# Redesigning a minibinder against a DUF982 protein

The target is a DUF982 domain-containing protein from Hyphomicrobiales, possibly just one domain of it.

Target sequence: MGRFLPLTIRFARGGTMVVSSIADAKKALGGAWKNKDAPAYLKAARLVEDAANGICRPAIAFAAFKKAAAEQGLLEPSGPSAALSMFDQLWSRDRKGPLR

Starting minibinder: SLMRLRRIARKMRRFAARVSGAAARFLRMVESWLREIDSEERRREIEQTMREFKERFIARLPSEEHKREARRILRELD

Here is the predicted structure of the unmutated complex.
């Protein structure tokens, strides 16, 4: 699924999204944020777009996204639940046998 | 340490590849997360995720032989 340990974003109007990639972050930035004029939001939006275009390192953009979400209280507390939900989903679609 | 977690994840991925493609794919993502670490908080989150994965994965293995092998590899997480 994604390159990064997943984040769970709870938008201001109650919707949630799991974010584990730059593409996920770009989609999440279009959601219901509390303040789209906040400096951290604007920086995250710029860096995420740059990373999508190969200009900014993905890790830097993802960290800026996480900071922006945390500053607006949109970041659910850390824990393994989002990542383990991904495992459970993979298992339910499981292809038995070697991956090689 | 980070190197310890990477070693454990690699060993478990290789084991998982013999028994479950889903588990192997998940553990390849864990290895990617360990490469993209940006803080001690992220390392702790990944380590906790590996501990909870251990319990879920072992419970799903089809034989006691597989369960014993998985427990041996993952003993260092405890």
């Amino acid at each position: 699924m994604g390159r990064f340990l997943p984040l769970t974003i709870r938008f201001a109007r109650g919707g949630t999204m799991v974010v584990s990639s730059i593409a996920d972050a770009k989609k999440a930035l279009g959601g219901a944020w509390k303040n789209k004029d906040a400096p951290a939001y604007l920086k995250a939006a710029r860096l995420v777009e740059d990373a999508a275009n190969g200009i900014c390192r993905p890790a830097i953009a993802f960290a800026a996204f996480k900071k922006a979400a945390a500053e607006q209280g949109l970041l659910e507390p850390s824990g393994p639940s989002a990542a383990l939900s991904m495992f459970d989903q993979l298992w339910s679609r499981d292809r038995k046998g070697p991956l090689r | 340490s980070l190197m310890r977690l990477r070693r454990i994840a690699r060993k478990m991925r290789r084991f998982a590849a013999r028994v479950s493609g889903a588990a192997a794919r998940f553990l390849r993502m864990v290895e990617s997360w360990l490469r993209e670490i940006d803080s001690e908080e992220r390392r702790r989150e990944i380590e906790q995720t590996m501990r909870e994965f251990k319990e879920r994965f072992i419970a799903r293995l089809p034989s006691e032989e597989h369960k014993r092998e998985a427990r041996r590899i993952l003993r260092e997480l405890d």

All structures and binding effects described here were computed rather than measured.

## Along the target's helical face

The first variant was Q48→E, in the binder's third helix, where the glutamine rested against target P80. Predicted affinity seemed to stay where it was, so the starting design remained the reference, the best design so far. Glutamate kept the P80 contact, probably because it has much the same shape.

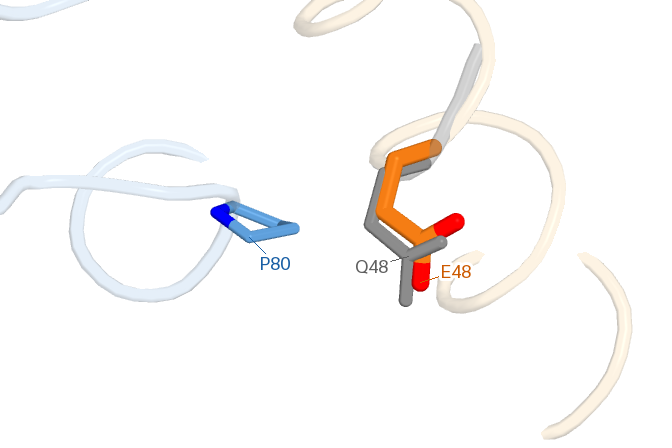
Q48→E beside target P80, with the old side chain in gray, the new one in orange and target residues in blue. Dashes in these pictures mark polar contacts in a single prediction; the text goes by what most predictions agree on, which may be fewer bonds.

G21→I added a side chain at the start of the second helix, where glycine only grazed target D94. Basically, predicted binding did not move, and the substitution was dropped. Isoleucine reached target L99, but that contact near the chain's end apparently brought no net benefit.

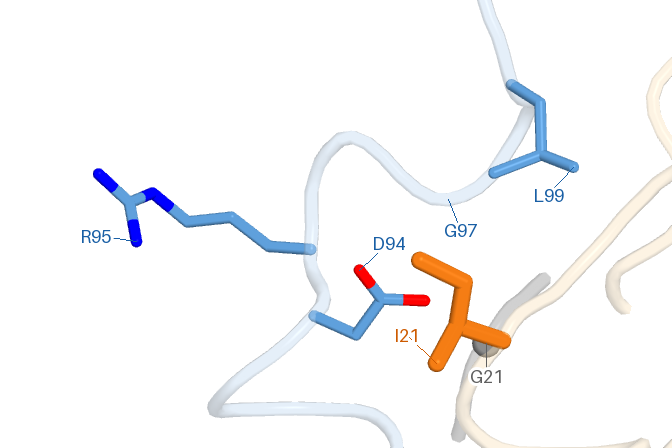
G21→I with target D94, R95, G97 and L99.

F53→Y put a hydroxyl on a third-helix ring that lay against target F87. The computed verdict was detrimental. Tyrosine could not be placed with confidence, so its contacts are unknown, though a polar group may be unwelcome in this greasy spot.

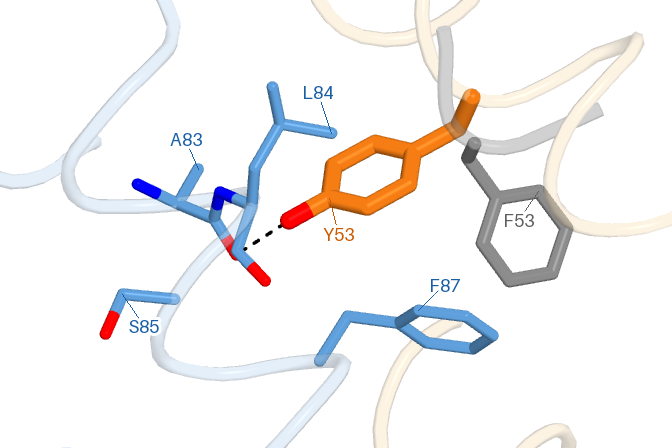
F53→Y with target A83, L84, S85 and F87.

One turn earlier, T49→I replaced a threonine that touched target P80. Judged against the reference, it improved predicted binding and was carried forward. Isoleucine kept P80 and added target A83, while binder W33 picked up target M86 and traded a backbone hydrogen bond from target F4 to R3. Isoleucine branches like threonine but is larger and wholly nonpolar, which likely suits the proline and alanine.

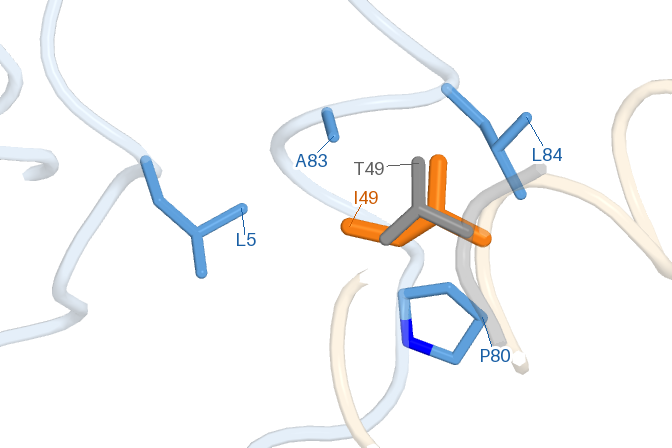
T49→I with target L5, P80, A83 and L84.

## The third helix and the flanking loops

E45→L changed a third-helix glutamate that leaned on target L5. It left the design a much stronger binder by prediction, and this variant became the reference. Leucine touched target S78 and G79 as well as L5, and binder D38 gained a salt bridge to target K66. A nonpolar side chain probably fitted between the two target loops without the cost of partly burying a charge.

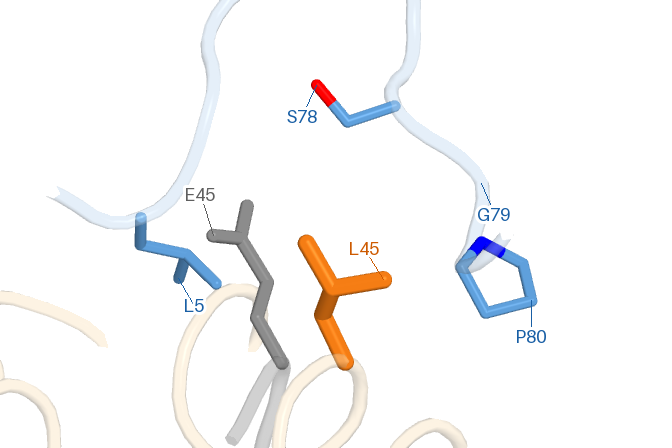
E45→L with target L5, S78, G79 and P80.

R56→V shortened a third-helix arginine that contacted target L84 and F87 and formed a salt bridge with D88. With valine introduced, binding was expected to stay about the same, so arginine stayed. Valine held only F87, while binder A23 also came against that ring. The salt bridge may have been dispensable because binder R60 offers D88 another partner.

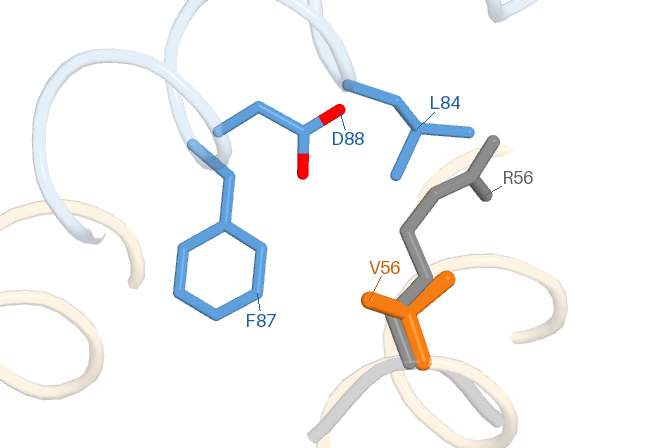
R56→V with target L84, F87 and D88.

I37→V trimmed a methyl group in the loop between the second and third helices, where isoleucine had no consistent contact with the target. It appeared to raise predicted affinity, and it joined L45 and I49 in the reference. Valine made no lasting contact either, so the interface does not explain the gain; an effect on the binder's own packing is possible.

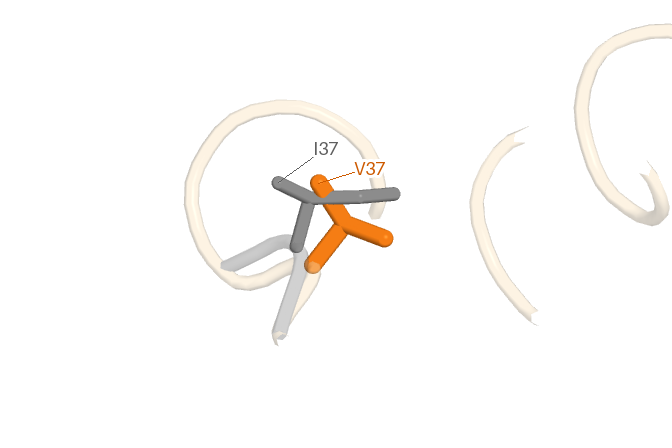
I37→V, with no target residue close enough to be drawn.

In the loop before the second helix, S20→K replaced a serine lying against target W91. This pushed predicted binding sharply downward. Lysine kept W91 and added contact with target D94, including a hydrogen bond to its backbone. However, binder A22 lost target W91, binder D38 lost its bridge to target K66, and binder W33 switched backbone partners. The long side chain may have shifted how the whole binder sat, outweighing the local gains.

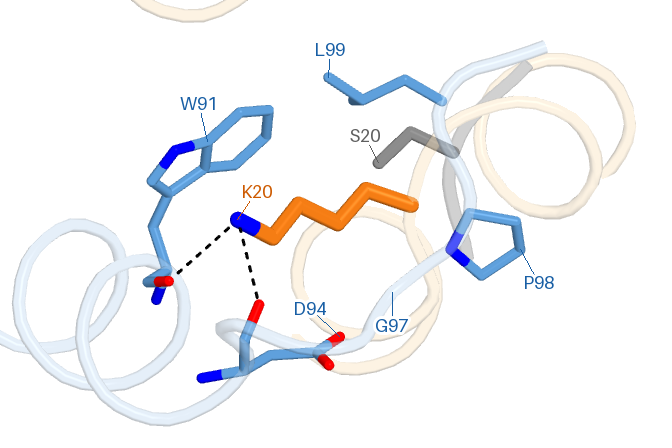
S20→K with target W91, D94, G97, P98 and L99.

E52→M removed a charge from the third helix, where glutamate touched target P80 and L84. The modelled effect was inconsequential, and the reference stood. Methionine met the same two residues, suggesting that glutamate's carbon chain already supplied the useful packing.

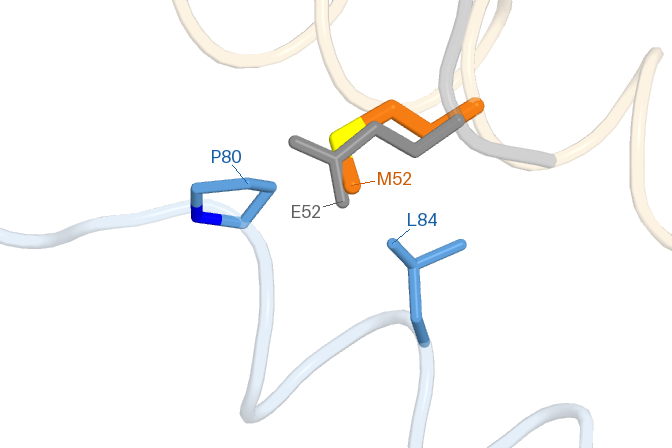
E52→M with target P80 and L84.

## Between target L5 and W91

L45→H swapped out the leucine that contacted target L5, S78 and G79. Compared with the reference, it greatly diminished predicted binding. Histidine touched the same three residues, but binder R42 lost its hydrogen bonds to the backbone of target L5 and P6. The bridge from binder D38 to target K66 also went, and binder R25 came near the like charge of target R93. A flat, polar ring probably fitted poorly enough to disturb its neighbors.

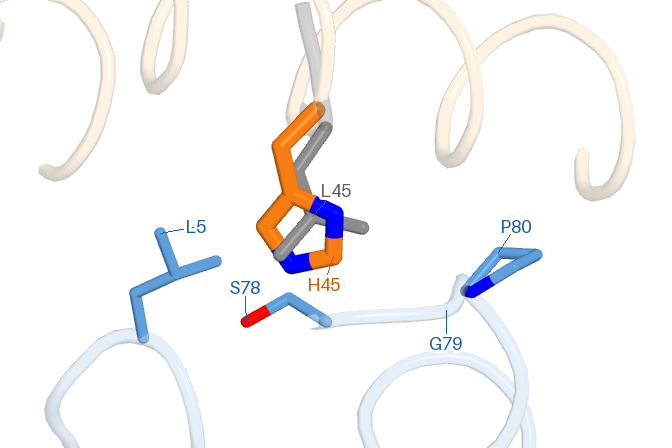
L45→H with target L5, S78, G79 and P80.

I49→M put an unbranched side chain where isoleucine met target P80 and A83. The result was predicted to be a much weaker binder. Methionine kept P80 but contacted target L84 instead of A83. Being nonpolar was apparently not enough here: compact, branched bulk seemed to matter too.

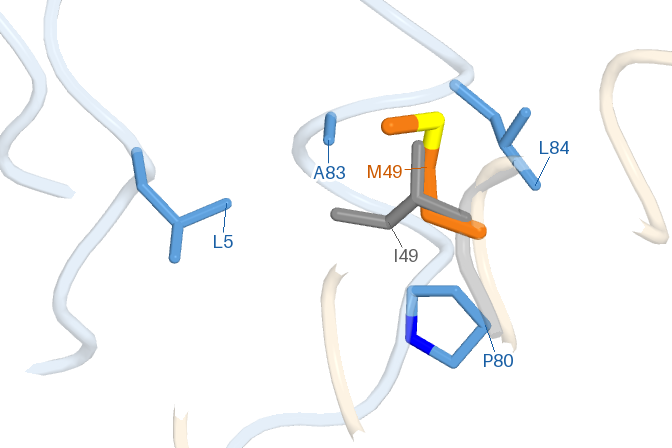
I49→M with target L5, P80, A83 and L84.

W33→F shrank a second-helix tryptophan that contacted target F4, L5, A83 and M86 and hydrogen-bonded to the backbone of R3. With this substitution, binding was expected to weaken. Phenylalanine retained only F4 and L5. It has no ring NH to donate a hydrogen bond, and was probably too small to span the target's N-terminal loop and its helix.

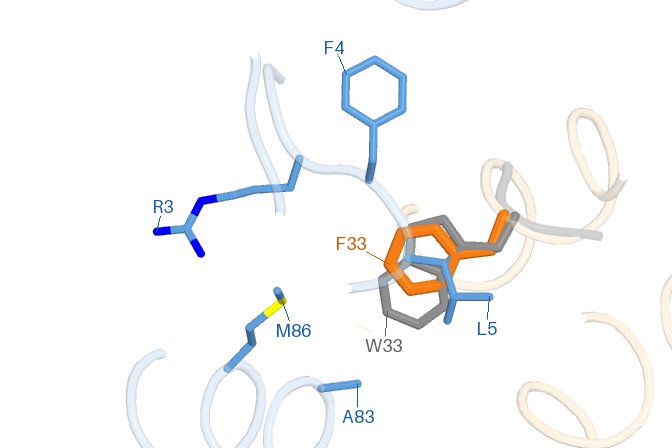
W33→F with target R3, F4, L5, A83 and M86.

F57→L removed a third-helix aromatic ring that sat against target W91. Predicted affinity came out lower. Leucine only brushed W91, and a new contact between binder W33 and target P6 did not make up for it. The broad face of phenylalanine likely paired better with the target's tryptophan.

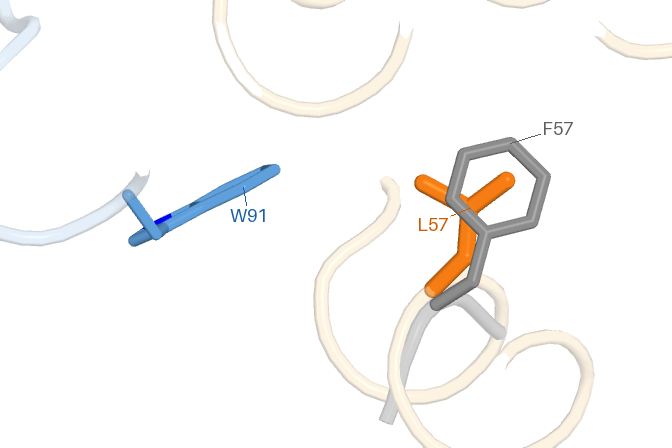
F57→L with target W91.

## Around the target's N-terminal loop

L45→V shortened the leucine spanning target L5, S78 and G79. Simply put, it pushed predicted binding down. Valine touched only S78, and binder R42 lost its hydrogen bond to the backbone of target P6. Together with glutamate and histidine, this suggested that position 45 needs leucine's reach as well as its nonpolar character.

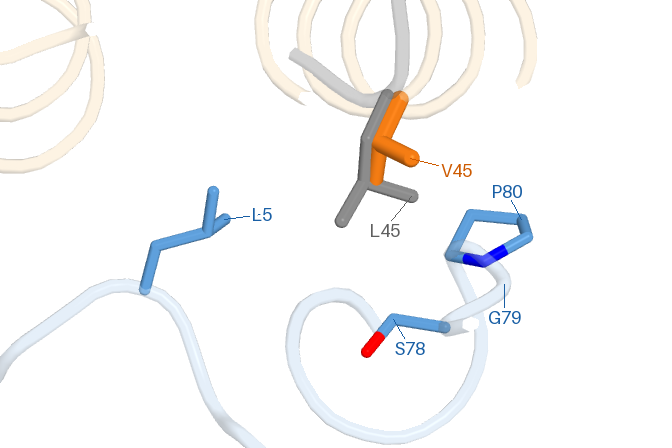
L45→V with target L5, S78, G79 and P80.

E36→Q neutralized a glutamate at the end of the second helix that made only glancing contact with target A59. The prediction rated the change as harmful. Glutamine just skimmed target F4, while binder W33 gained contact with target P6 and binder R42 lost its hydrogen bond to that residue's backbone. That lost bond may have contributed, but such faint contacts at position 36 leave the cause unclear.

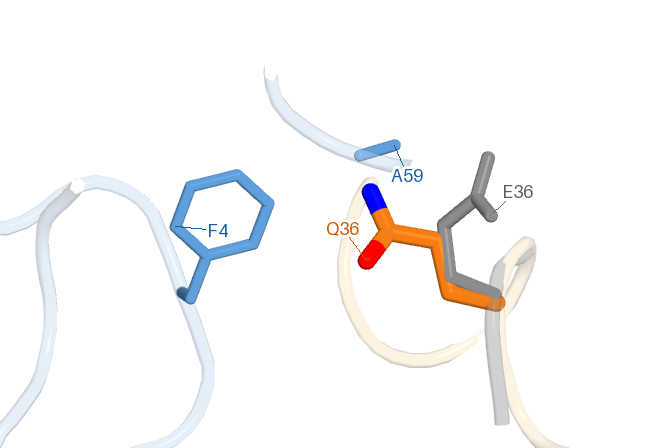
E36→Q with target F4 and A59.

R42→Q changed an arginine early in the third helix. It lay on target L5 and hydrogen-bonded to the backbone of L5 and P6, though it also sat near the positive charge of target K66. Relative to the reference, the substitution reduced predicted binding. Glutamine kept the L5 packing but neither hydrogen bond. Those bonds were probably worth more than relief from the repulsion.

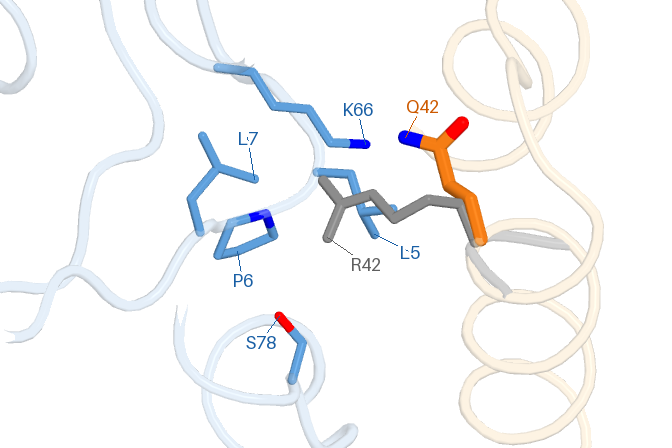
R42→Q with target L5, P6, L7, K66 and S78.

W33→Y tested another aromatic in place of the tryptophan linking target R3, F4 and L5 to A83 and M86. It left a far weaker binder in the model. Like phenylalanine, tyrosine held only F4 and L5, and this time binder R42 also lost both backbone hydrogen bonds to the target. The hydroxyl did not stand in for tryptophan's NH, and may have unsettled the target's loop.

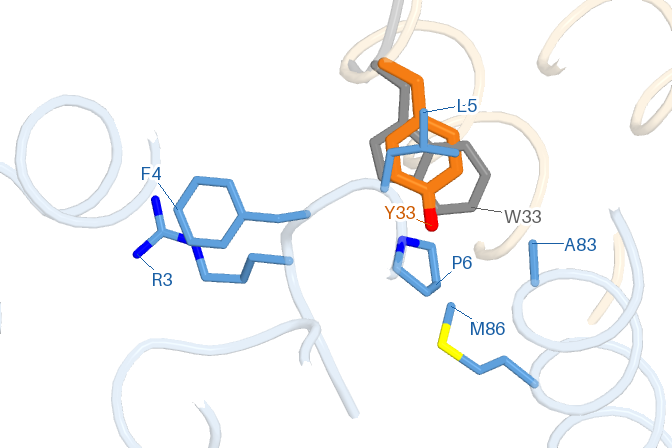
W33→Y with target R3, F4, L5, P6, A83 and M86.

## Facing target P80 and D94

I49→G removed the side chain that rested on target P80 and A83. Once glycine was introduced, binding was predicted to weaken greatly. The modelled arrangement was too uncertain to assign contacts. Glycine would be expected to leave a gap and loosen the third helix, consistent with a need for compact bulk here.

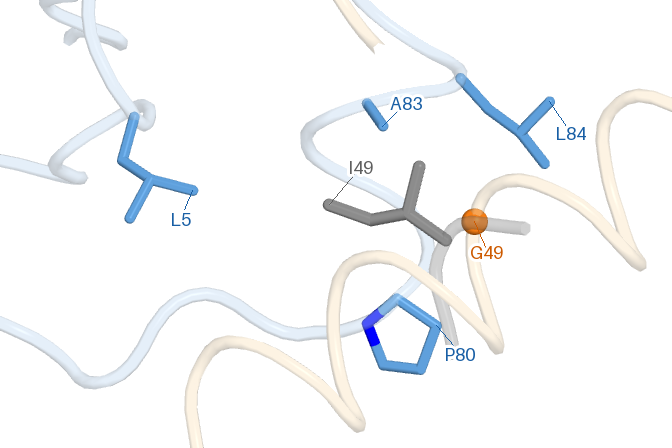
I49→G with target L5, P80, A83 and L84.

G21→A added one methyl group to the glycine at the fringe of target D94. Predicted affinity appeared to fall steeply. Alanine still only grazed D94. Farther away, binder W33 lost its hydrogen bond to the backbone of target R3, while binder E36 gained a salt bridge to R3. The larger isoleucine had been tolerated here, albeit in the starting design, so simple crowding is a poor explanation and the drop remains unexplained.

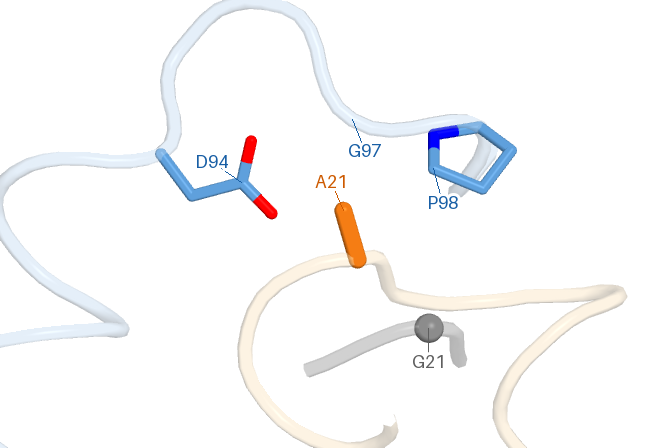
G21→A with target D94, G97 and P98.

## What this target wants

The best design overall carried I37→V/E45→L/T49→I. It was predicted to bind far better than the starting design, with a confidently modelled interface.

Final minibinder: SLMRLRRIARKMRRFAARVSGAAARFLRMVESWLREVDSEERRRLIEQIMREFKERFIARLPSEEHKREARRILRELD

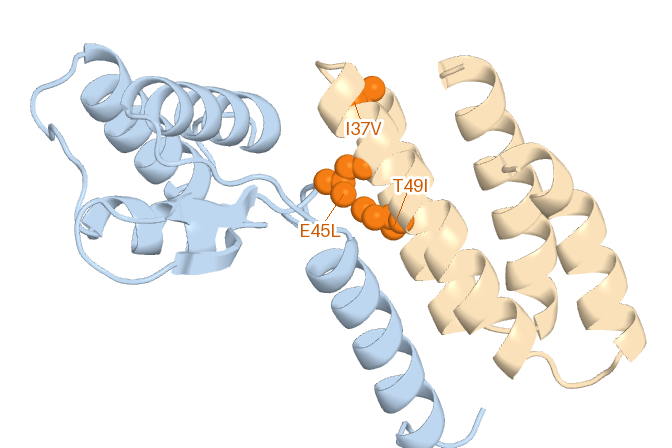
The final complex, with the target in pale blue, the binder in pale orange and side chains that differ from the start as orange spheres.

The predictions favor a binder that grips the target's N-terminal loop and its P80–W91 helix together. Binder W33 bridges the two, with the size and hydrogen-bond donor that smaller aromatics did not match. Binder R42 secures the loop's backbone, even beside target K66. Leucine at binder position 45 reaches from target L5 to S78 and G79, and branched isoleucine at 49 covers target P80 and A83. Farther along, phenylalanines are favored at binder positions 53 and 57, against target F87 and W91.

At the margins, the predictions favor keeping binder S20, G21 and E36 and using valine at 37, though the reasons are less clear. Positions 48, 52 and 56 each tolerated the one substitution tried. The changes predicted to hurt, and so to avoid, include smaller rings at 33, glutamine at 42, polar or short side chains at 45, methionine or glycine at 49, tyrosine at 53, leucine at 57 and lysine at 20.